# Side-chain changes in a minibinder against a Flavobacteriales carrier domain

The target was a carrier domain-containing protein from a Flavobacteriales bacterium.

Target sequence: MSLNEVTLRERVRAALAPRLAEMGLTQADVGDGMSLTQSGVLDSFALMELIGGLEQALGVELDFEAIEPERITTVKGLASAFAQALAA

Starting binder sequence: SRARRLRRELLRVIRRLEEVTDLARALFPFFSEKSQRRIKRFWFAYELVRRELRRLLENPEKVSERLYEYWIEKIEELIEQMIRVIEEDLEEQ

Co-folded model of the target and the binder:
Amino acid sequence: MSLNEVTLRERVRAALAPRLAEMGLTQADVGDGMSLTQSGVLDSFALMELIGGLEQALGVELDFEAIEPERITTVKGLASAFAQALAA
Amino acid sequence: SRARRLRRELLRVIRRLEEVTDLARALFPFFSEKSQRRIKRFWFAYELVRRELRRLLENPEKVSERLYEYWIEKIEELIEQMIRVIEEDLEEQ
Repeated sequence: MSLNEVTLRERVRAALAPRLAEMGLTQADVGDGMSLTQSGVLDSFALMELIGGLEQALGVELDFEAIEPERITTVKGLASAFAQALAA
Repeated sequence: SRARRLRRELLRVIRRLEEVTDLARALFPFFSEKSQRRIKRFWFAYELVRRELRRLLENPEKVSERLYEYWIEKIEELIEQMIRVIEEDLEEQ
């Protein structure tokens, strides 16, 4: 795992923090490979909103033609997707 | 019942979303690059929504009235957002 990807996982987790607080959860309750949608942490609309906030904060837009839907439902997958977008 | 009525309304808004998506697809080659990127984002959101709704509707008896109302509202918002992109692109050109 690259150093950039470690930082990006931290950014994704920071973005999740308000939702986790609403649910009474902590960061420890969310594994890097846990599906955020199947677990109920985020629905599809909340996920797209989170992605939009990350895009704005990082100054990059994801290429949604190149991204499989199931890839971006985890902290790990989101961090990887943004790492690729930033390296382009 | 109210749940059955809400389920029919949900199916109706899903069909409207499909129609707007089809319109955006037909117009896509004529959109600006900026508008194309915005539409691709909505198409991706539509794919996620469609998968989630398919799972939801496989067990309609487990779907609360509040959950039907939530999905109807969110899909209507998505439709409005897509229409806004189409309208803004036409005004810019």

Nothing was measured in the laboratory, and every structure and outcome below is a computational prediction.

Design 1. Swapping in R41A+F44H+R51I+L78K gave a much weaker predicted binder than the starting sequence. In that parent, helix 2 of the binder used R41 and R51 for salt bridges with target E55 and E70, while F44 lay against target M48, F64, I67, E68, P69 and I72. Binder L78, on helix 3, touched target F45. The variant could not be placed reliably on the target. Removing two charge pairs and making two hydrophobic contacts more polar could each have contributed.

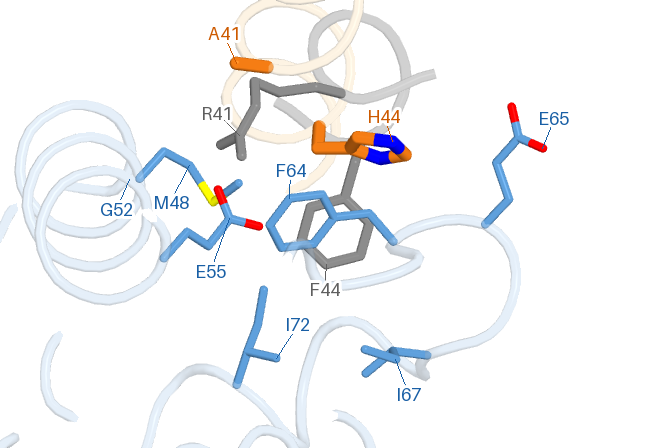
Binder changes F44H and R41A near target M48, E55, F64 and I72, with old side chains in gray, new ones in orange and target residues in blue. Dashes in these pictures mark polar contacts in a single prediction; only those that persist from model to model count as bonds in the text.

Design 2. With the parent sequence as the baseline, F44L+A45V+L48E+Y70L sharply lowered predicted affinity. Binder F44, A45 and L48 had all rested against target M48, and Y70 had formed a hydrogen bond with target D43. No dependable model of the new complex emerged. Placing a carboxylate in the hydrophobic cluster was one plausible cause, although the smaller side chain at 44 and the missing hydroxyl at 70 were also candidates.

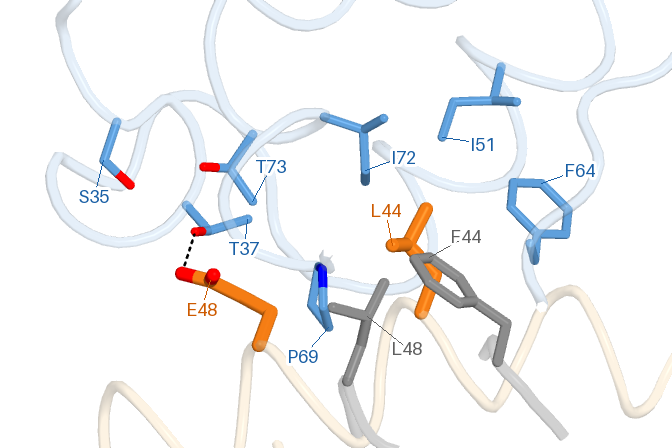
Binder changes F44L and L48E, with target residues including I51, F64, P69 and I72.

Design 3. The charge reversal E52K, in binder helix 2, greatly weakened predicted binding. E52 had lain against target D43 and made hydrogen bonds to both the backbone and the side chain of target S44. With lysine, the binding arrangement became uncertain. Target S44 begins a helix, where exposed backbone NH groups often favor an anion, so the site probably needed an acceptor that lysine could not supply.

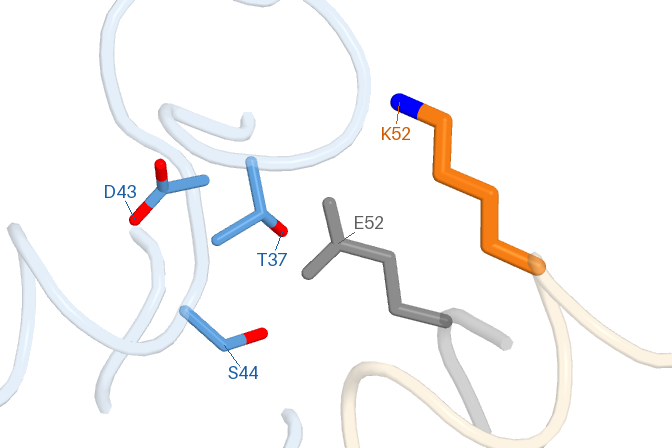
Binder change E52K beside target T37, D43 and S44.

Design 4. With A45L in place, the binder outperformed the parent sequence in the prediction. Alanine at this helix 2 position had reached only target M48, whereas leucine also reached target S44 and F45. The larger nonpolar side chain probably filled spare room between the two proteins. A45L was carried forward into the parent sequence.

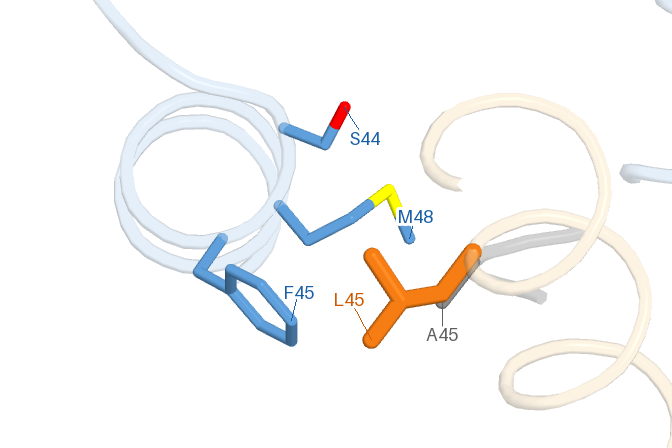
Binder change A45L with target S44, F45 and M48.

Design 5. Introducing R41T+L48T+K74D+I75A produced a far weaker binder in the model. Binder R41 had paired with target E55, L48 had covered target M48 and P69, and K74 and, marginally, I75 had touched target F45. The modelled complex was too uncertain to show new contacts. All four side chains became shorter and two positive charges were lost against an acidic target, so either reduced packing or poorer electrostatics could have been responsible.

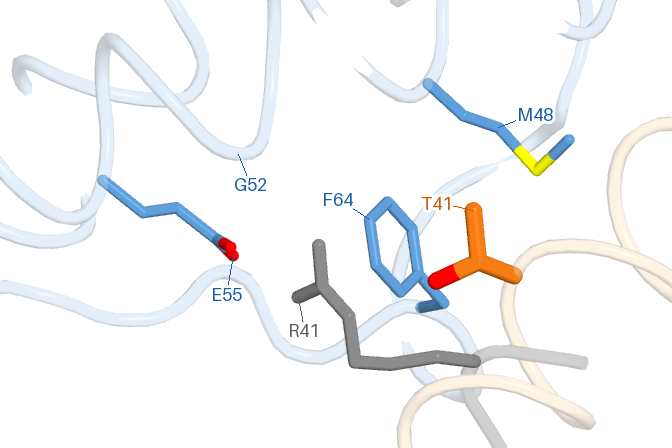
Binder change R41T near target M48, G52, E55 and F64.

Design 6. Relative to the parent sequence, E52Q lowered predicted affinity. Binder Q52 kept the contact with target D43 and both hydrogen bonds to target S44, so the contacts alone did not explain the decline. Together with the larger loss for lysine, the result suggested that negative charge mattered here, since a neutral amide is generally a weaker acceptor than a carboxylate.

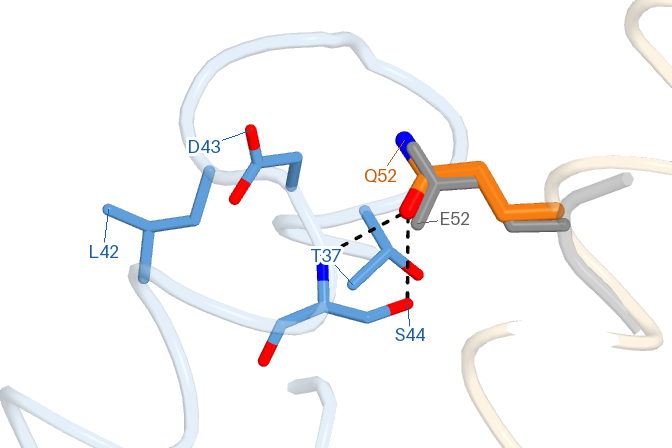
Binder change E52Q with target T37, L42, D43 and S44.

Design 7. The combination R41K+Y70F+K74E+L78V, spread over binder helices 2 and 3, greatly weakened predicted binding. K41 preserved the salt bridge with target E55, and E74 and V78 still touched target F45. Binder F70 gained a contact with target F45 but lost the hydrogen bond to target D43. These modest differences did not readily account for so large a drop. The lost hydroxyl and the added negative charge were possible causes, but neither was tested alone.

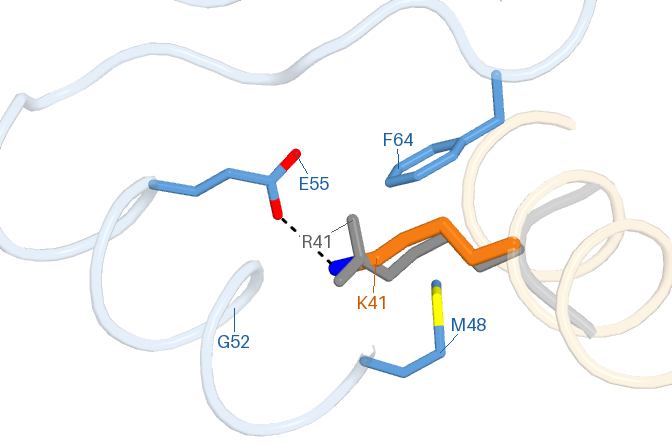
Binder change R41K near target M48, G52, E55 and F64.

Design 8. Carrying R25S+F44V+R54G+L67R, the binder roughly matched the parent sequence in predicted binding. Positions 25, 54 and 67 had no consistent target contact before or after. Binder V44 kept target M48 and F64 but no longer reached I67, P69 or I72. Binder L48 also lost its contact with target M48, and binder R51 its contact with target P69. The contacts did not explain this tolerance, which suggested that an aromatic ring at 44 was not essential, at least in this combination. The changes were not kept.

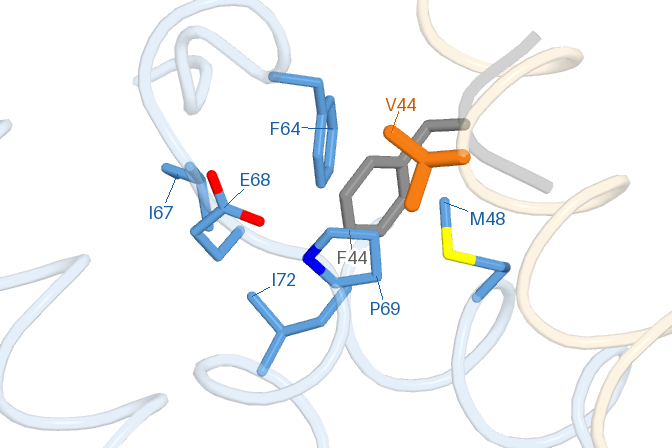
Binder change F44V with target M48, F64, I67, P69 and I72.

Design 9. Substituting L48E alone left a much weaker predicted binder. Leucine had lain against target M48 and P69 and made a backbone hydrogen bond to target S44, whereas glutamate only grazed S44 and P69. Binder F44 lost target I67, and binder R51 lost both target P69 and its salt bridge with target E70. New contacts, including a salt bridge from binder K74 to target E49, did not compensate. A charge was probably ill suited to this largely nonpolar site, which may also have contributed to the outcome of design 2.

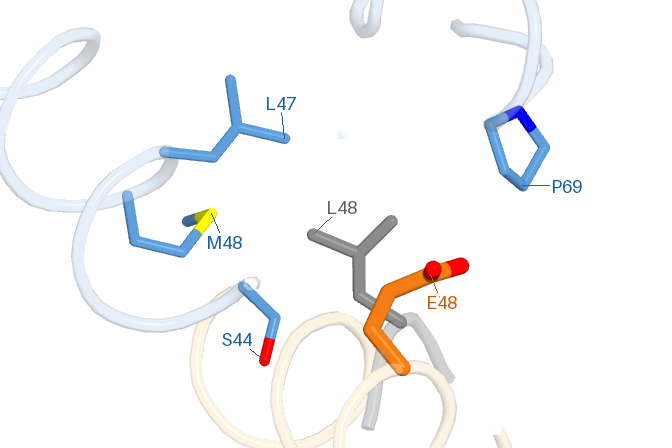
Binder change L48E with target S44, L47, M48 and P69.

Design 10. Against the parent baseline, R41Y+R51Y+E52H+K74I reduced predicted affinity severely. The changes removed the binder's salt bridges with target E55 and E70, the carboxylate that bonded to target S44, and the lysine lying on target F45. No trustworthy arrangement of the complex was obtained. Loss of the acid at binder position 52 was a likely contributor, given designs 3 and 6, but its share could not be separated.

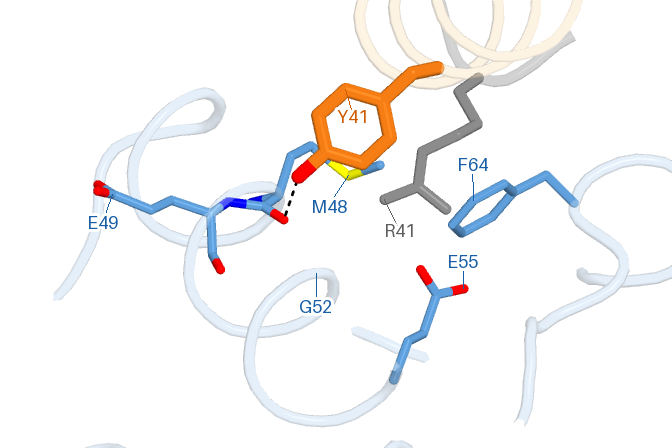
Binder change R41Y near target M48, E49, E55 and F64.

Design 11. The truncation K40A, in binder helix 2, left predicted binding essentially as it was. Lysine had formed a salt bridge with target E65, and alanine retained only a packing contact with that residue. Because E65 sits in a loop, the pair may have been too flexible and exposed to solvent to add much. The parent sequence was retained.

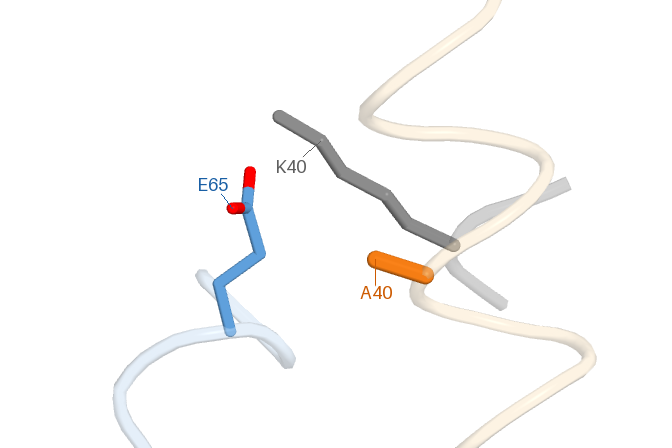
Binder change K40A beside target E65.

Design 12. With F44Q+E52D+R55P+W71Q in place, the binder was predicted to underperform the parent sequence by a wide margin. Binder Q44 made a hydrogen bond to the backbone of target F64 but gave up target M48, I67, P69 and I72. Binder Q71 only brushed target F45, which tryptophan had packed against, while D52 kept both hydrogen bonds to target S44. Proline at 55 lost a faint contact with target T37 and Q38 and may have distorted helix 2. The proline and the two polar replacements of aromatic residues were the more plausible causes.

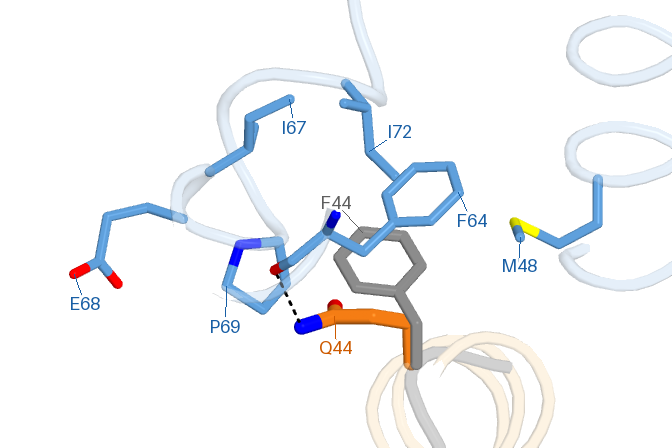
Binder change F44Q with target M48, F64, I67, P69 and I72.

Design 13. Swapping in W71Y gave a binder predicted to bind much like the parent sequence. Tyrosine, on helix 3, packed against target F45 as tryptophan had, and binder L48 gained a contact with target S44. Either aromatic ring appeared adequate for this contact. W71 remained in the parent sequence.

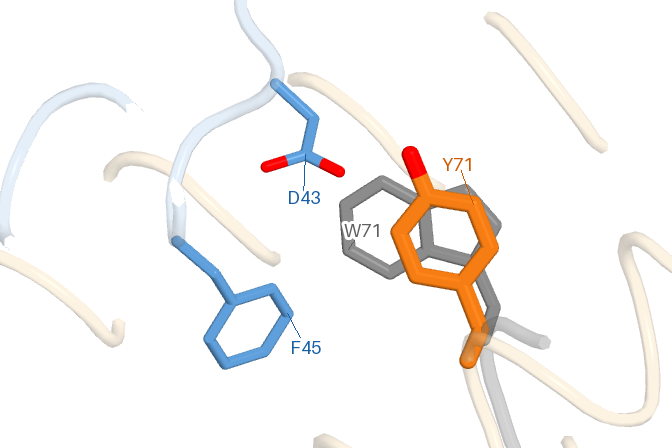
Binder change W71Y with target D43 and F45.

Design 14. With the parent sequence as the baseline, A3Q+Q36K+Y46H+E91R raised predicted affinity. None of these positions, spread across all three binder helices, touched the target consistently before or after, so the contacts offered no explanation. The added positive charge may have suited the acidic target, or the binder's fold may have been affected. All four changes were carried forward, with no individual credit assignable.

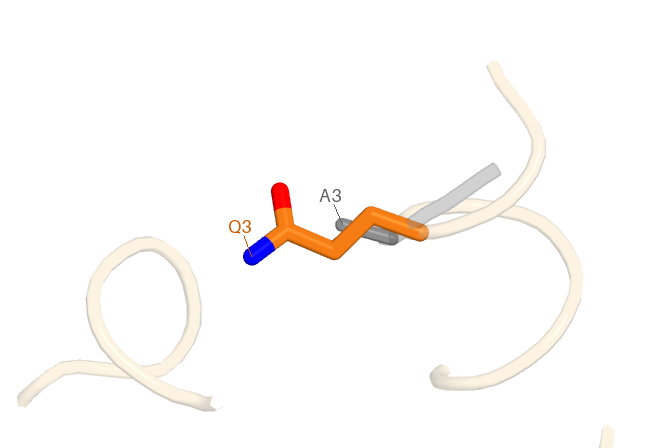
Binder change A3Q, with no target residue close enough to be drawn.

Design 15. The set R4E+K40A+W43L+E52D, in binder helices 1 and 2, strengthened predicted binding. Positions 4 and 43 stayed out of steady contact with the target. Binder A40 exchanged the salt bridge with target E65 for packing on target F64, and D52 kept both hydrogen bonds to target S44 while losing contact with target D43. Elsewhere, binder F28, F44 and L48 gained contacts with target E65, E68 and S44, respectively. The shorter side chains at 40 and 52 may have allowed a closer fit, although K40A alone had been neutral and E52D was never isolated. All four entered the parent sequence.

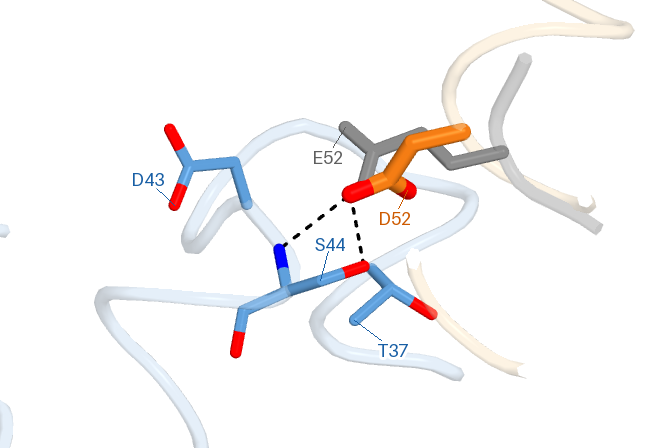
Binder change E52D with target T37, D43 and S44.

Design 16. With F28L+R37W+R41A+I75A in place, the binder fell short of the parent sequence in the prediction. Binder W37 spread over target E61, L62 and D63, where arginine had only grazed E61. However, binder A41 lost the salt bridge with target E55, and L28 made less contact with target E65 than phenylalanine had. Position 75 remained marginal to target F45. The new loop contacts apparently did not offset the losses, of which the E55 salt bridge was a plausible but unproven contributor.

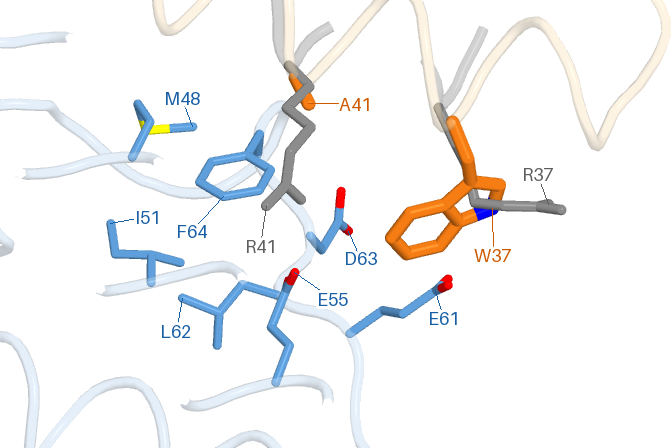
Binder changes R41A and R37W, with target residues including E55, E61, L62, D63 and F64.

Design 17. Swapping in A40R+V49Q+R55H+I75W yielded a much weaker predicted binder. Binder R40 restored a salt bridge with target E65 in place of the F64 contact, and W75 packed against target F45. Binder Q49 still touched target F45, but the backbone hydrogen bonds from binder positions 48 and 49 to target S44 were both lost. Binder H55 no longer reached target Q38, and binder F28 lost target E65. Bulkier side chains around target F45 may have pushed helix 2 away from S44.

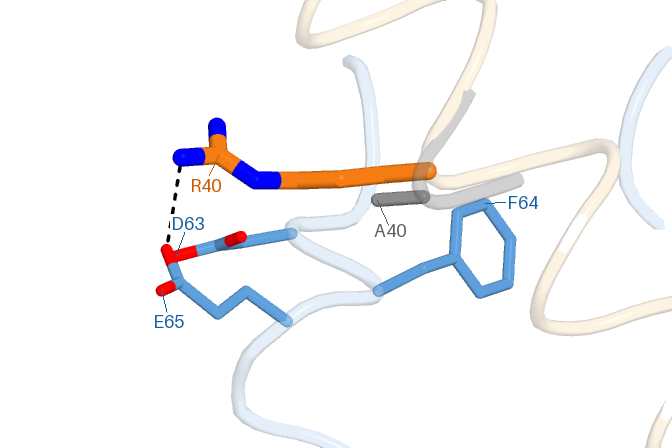
Binder change A40R with target D63, F64 and E65.

Design 18. Compared with the parent sequence, R51V kept predicted affinity near baseline. Arginine had lain against target P69 and formed a salt bridge with target E70, whereas valine made no consistent target contact. Like the charge pair at binder position 40, this one appeared dispensable, perhaps because it was exposed to solvent. The change was not kept.

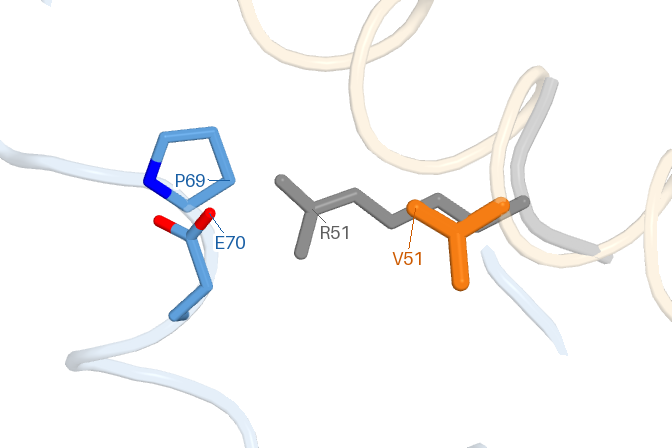
Binder change R51V beside target P69 and E70.

The best sequence overall was design 15, which combined A3Q+R4E+Q36K+K40A+W43L+A45L+Y46H+E52D+E91R. It was predicted to bind far better than the starting sequence, and its interface was modelled with confidence.

Final binder sequence: SRQERLRRELLRVIRRLEEVTDLARALFPFFSEKSKRRIARFLFLHELVRRDLRRLLENPEKVSERLYEYWIEKIEELIEQMIRVIEEDLREQ

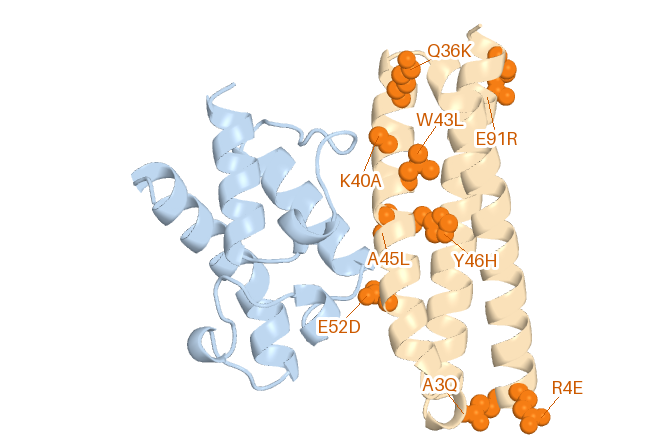
The final complex, with the target in pale blue, the binder in pale orange and the side chains that differ from the start as orange spheres.

The predictions favored a binder whose helix 2 combined hydrophobic packing with an acidic anchor at target S44. Single changes supported leucine over alanine at binder position 45, against target S44, F45 and M48, and leucine over glutamate at 48, against target M48 and P69. They also supported a carboxylate at 52, where both glutamate and aspartate bonded to target S44. Binder F44 covered the patch around target M48, F64 and I72, although valine was tolerated in one combination. On helix 3, either tryptophan or tyrosine at 71 suited target F45.

Evidence from combined changes, which was less direct, favored keeping binder R41 opposite target E55, Y70 opposite target D43, and V49, K74 and L78 against target F45. The salt bridges from binder positions 40 and 51 could each be removed at little predicted cost. The predictions argued most clearly against an acid at 48 and against lysine or glutamine at 52. More tentatively, they disfavored polar residues at 44, proline within helix 2, and added bulk that disturbed the backbone hydrogen bonds to target S44.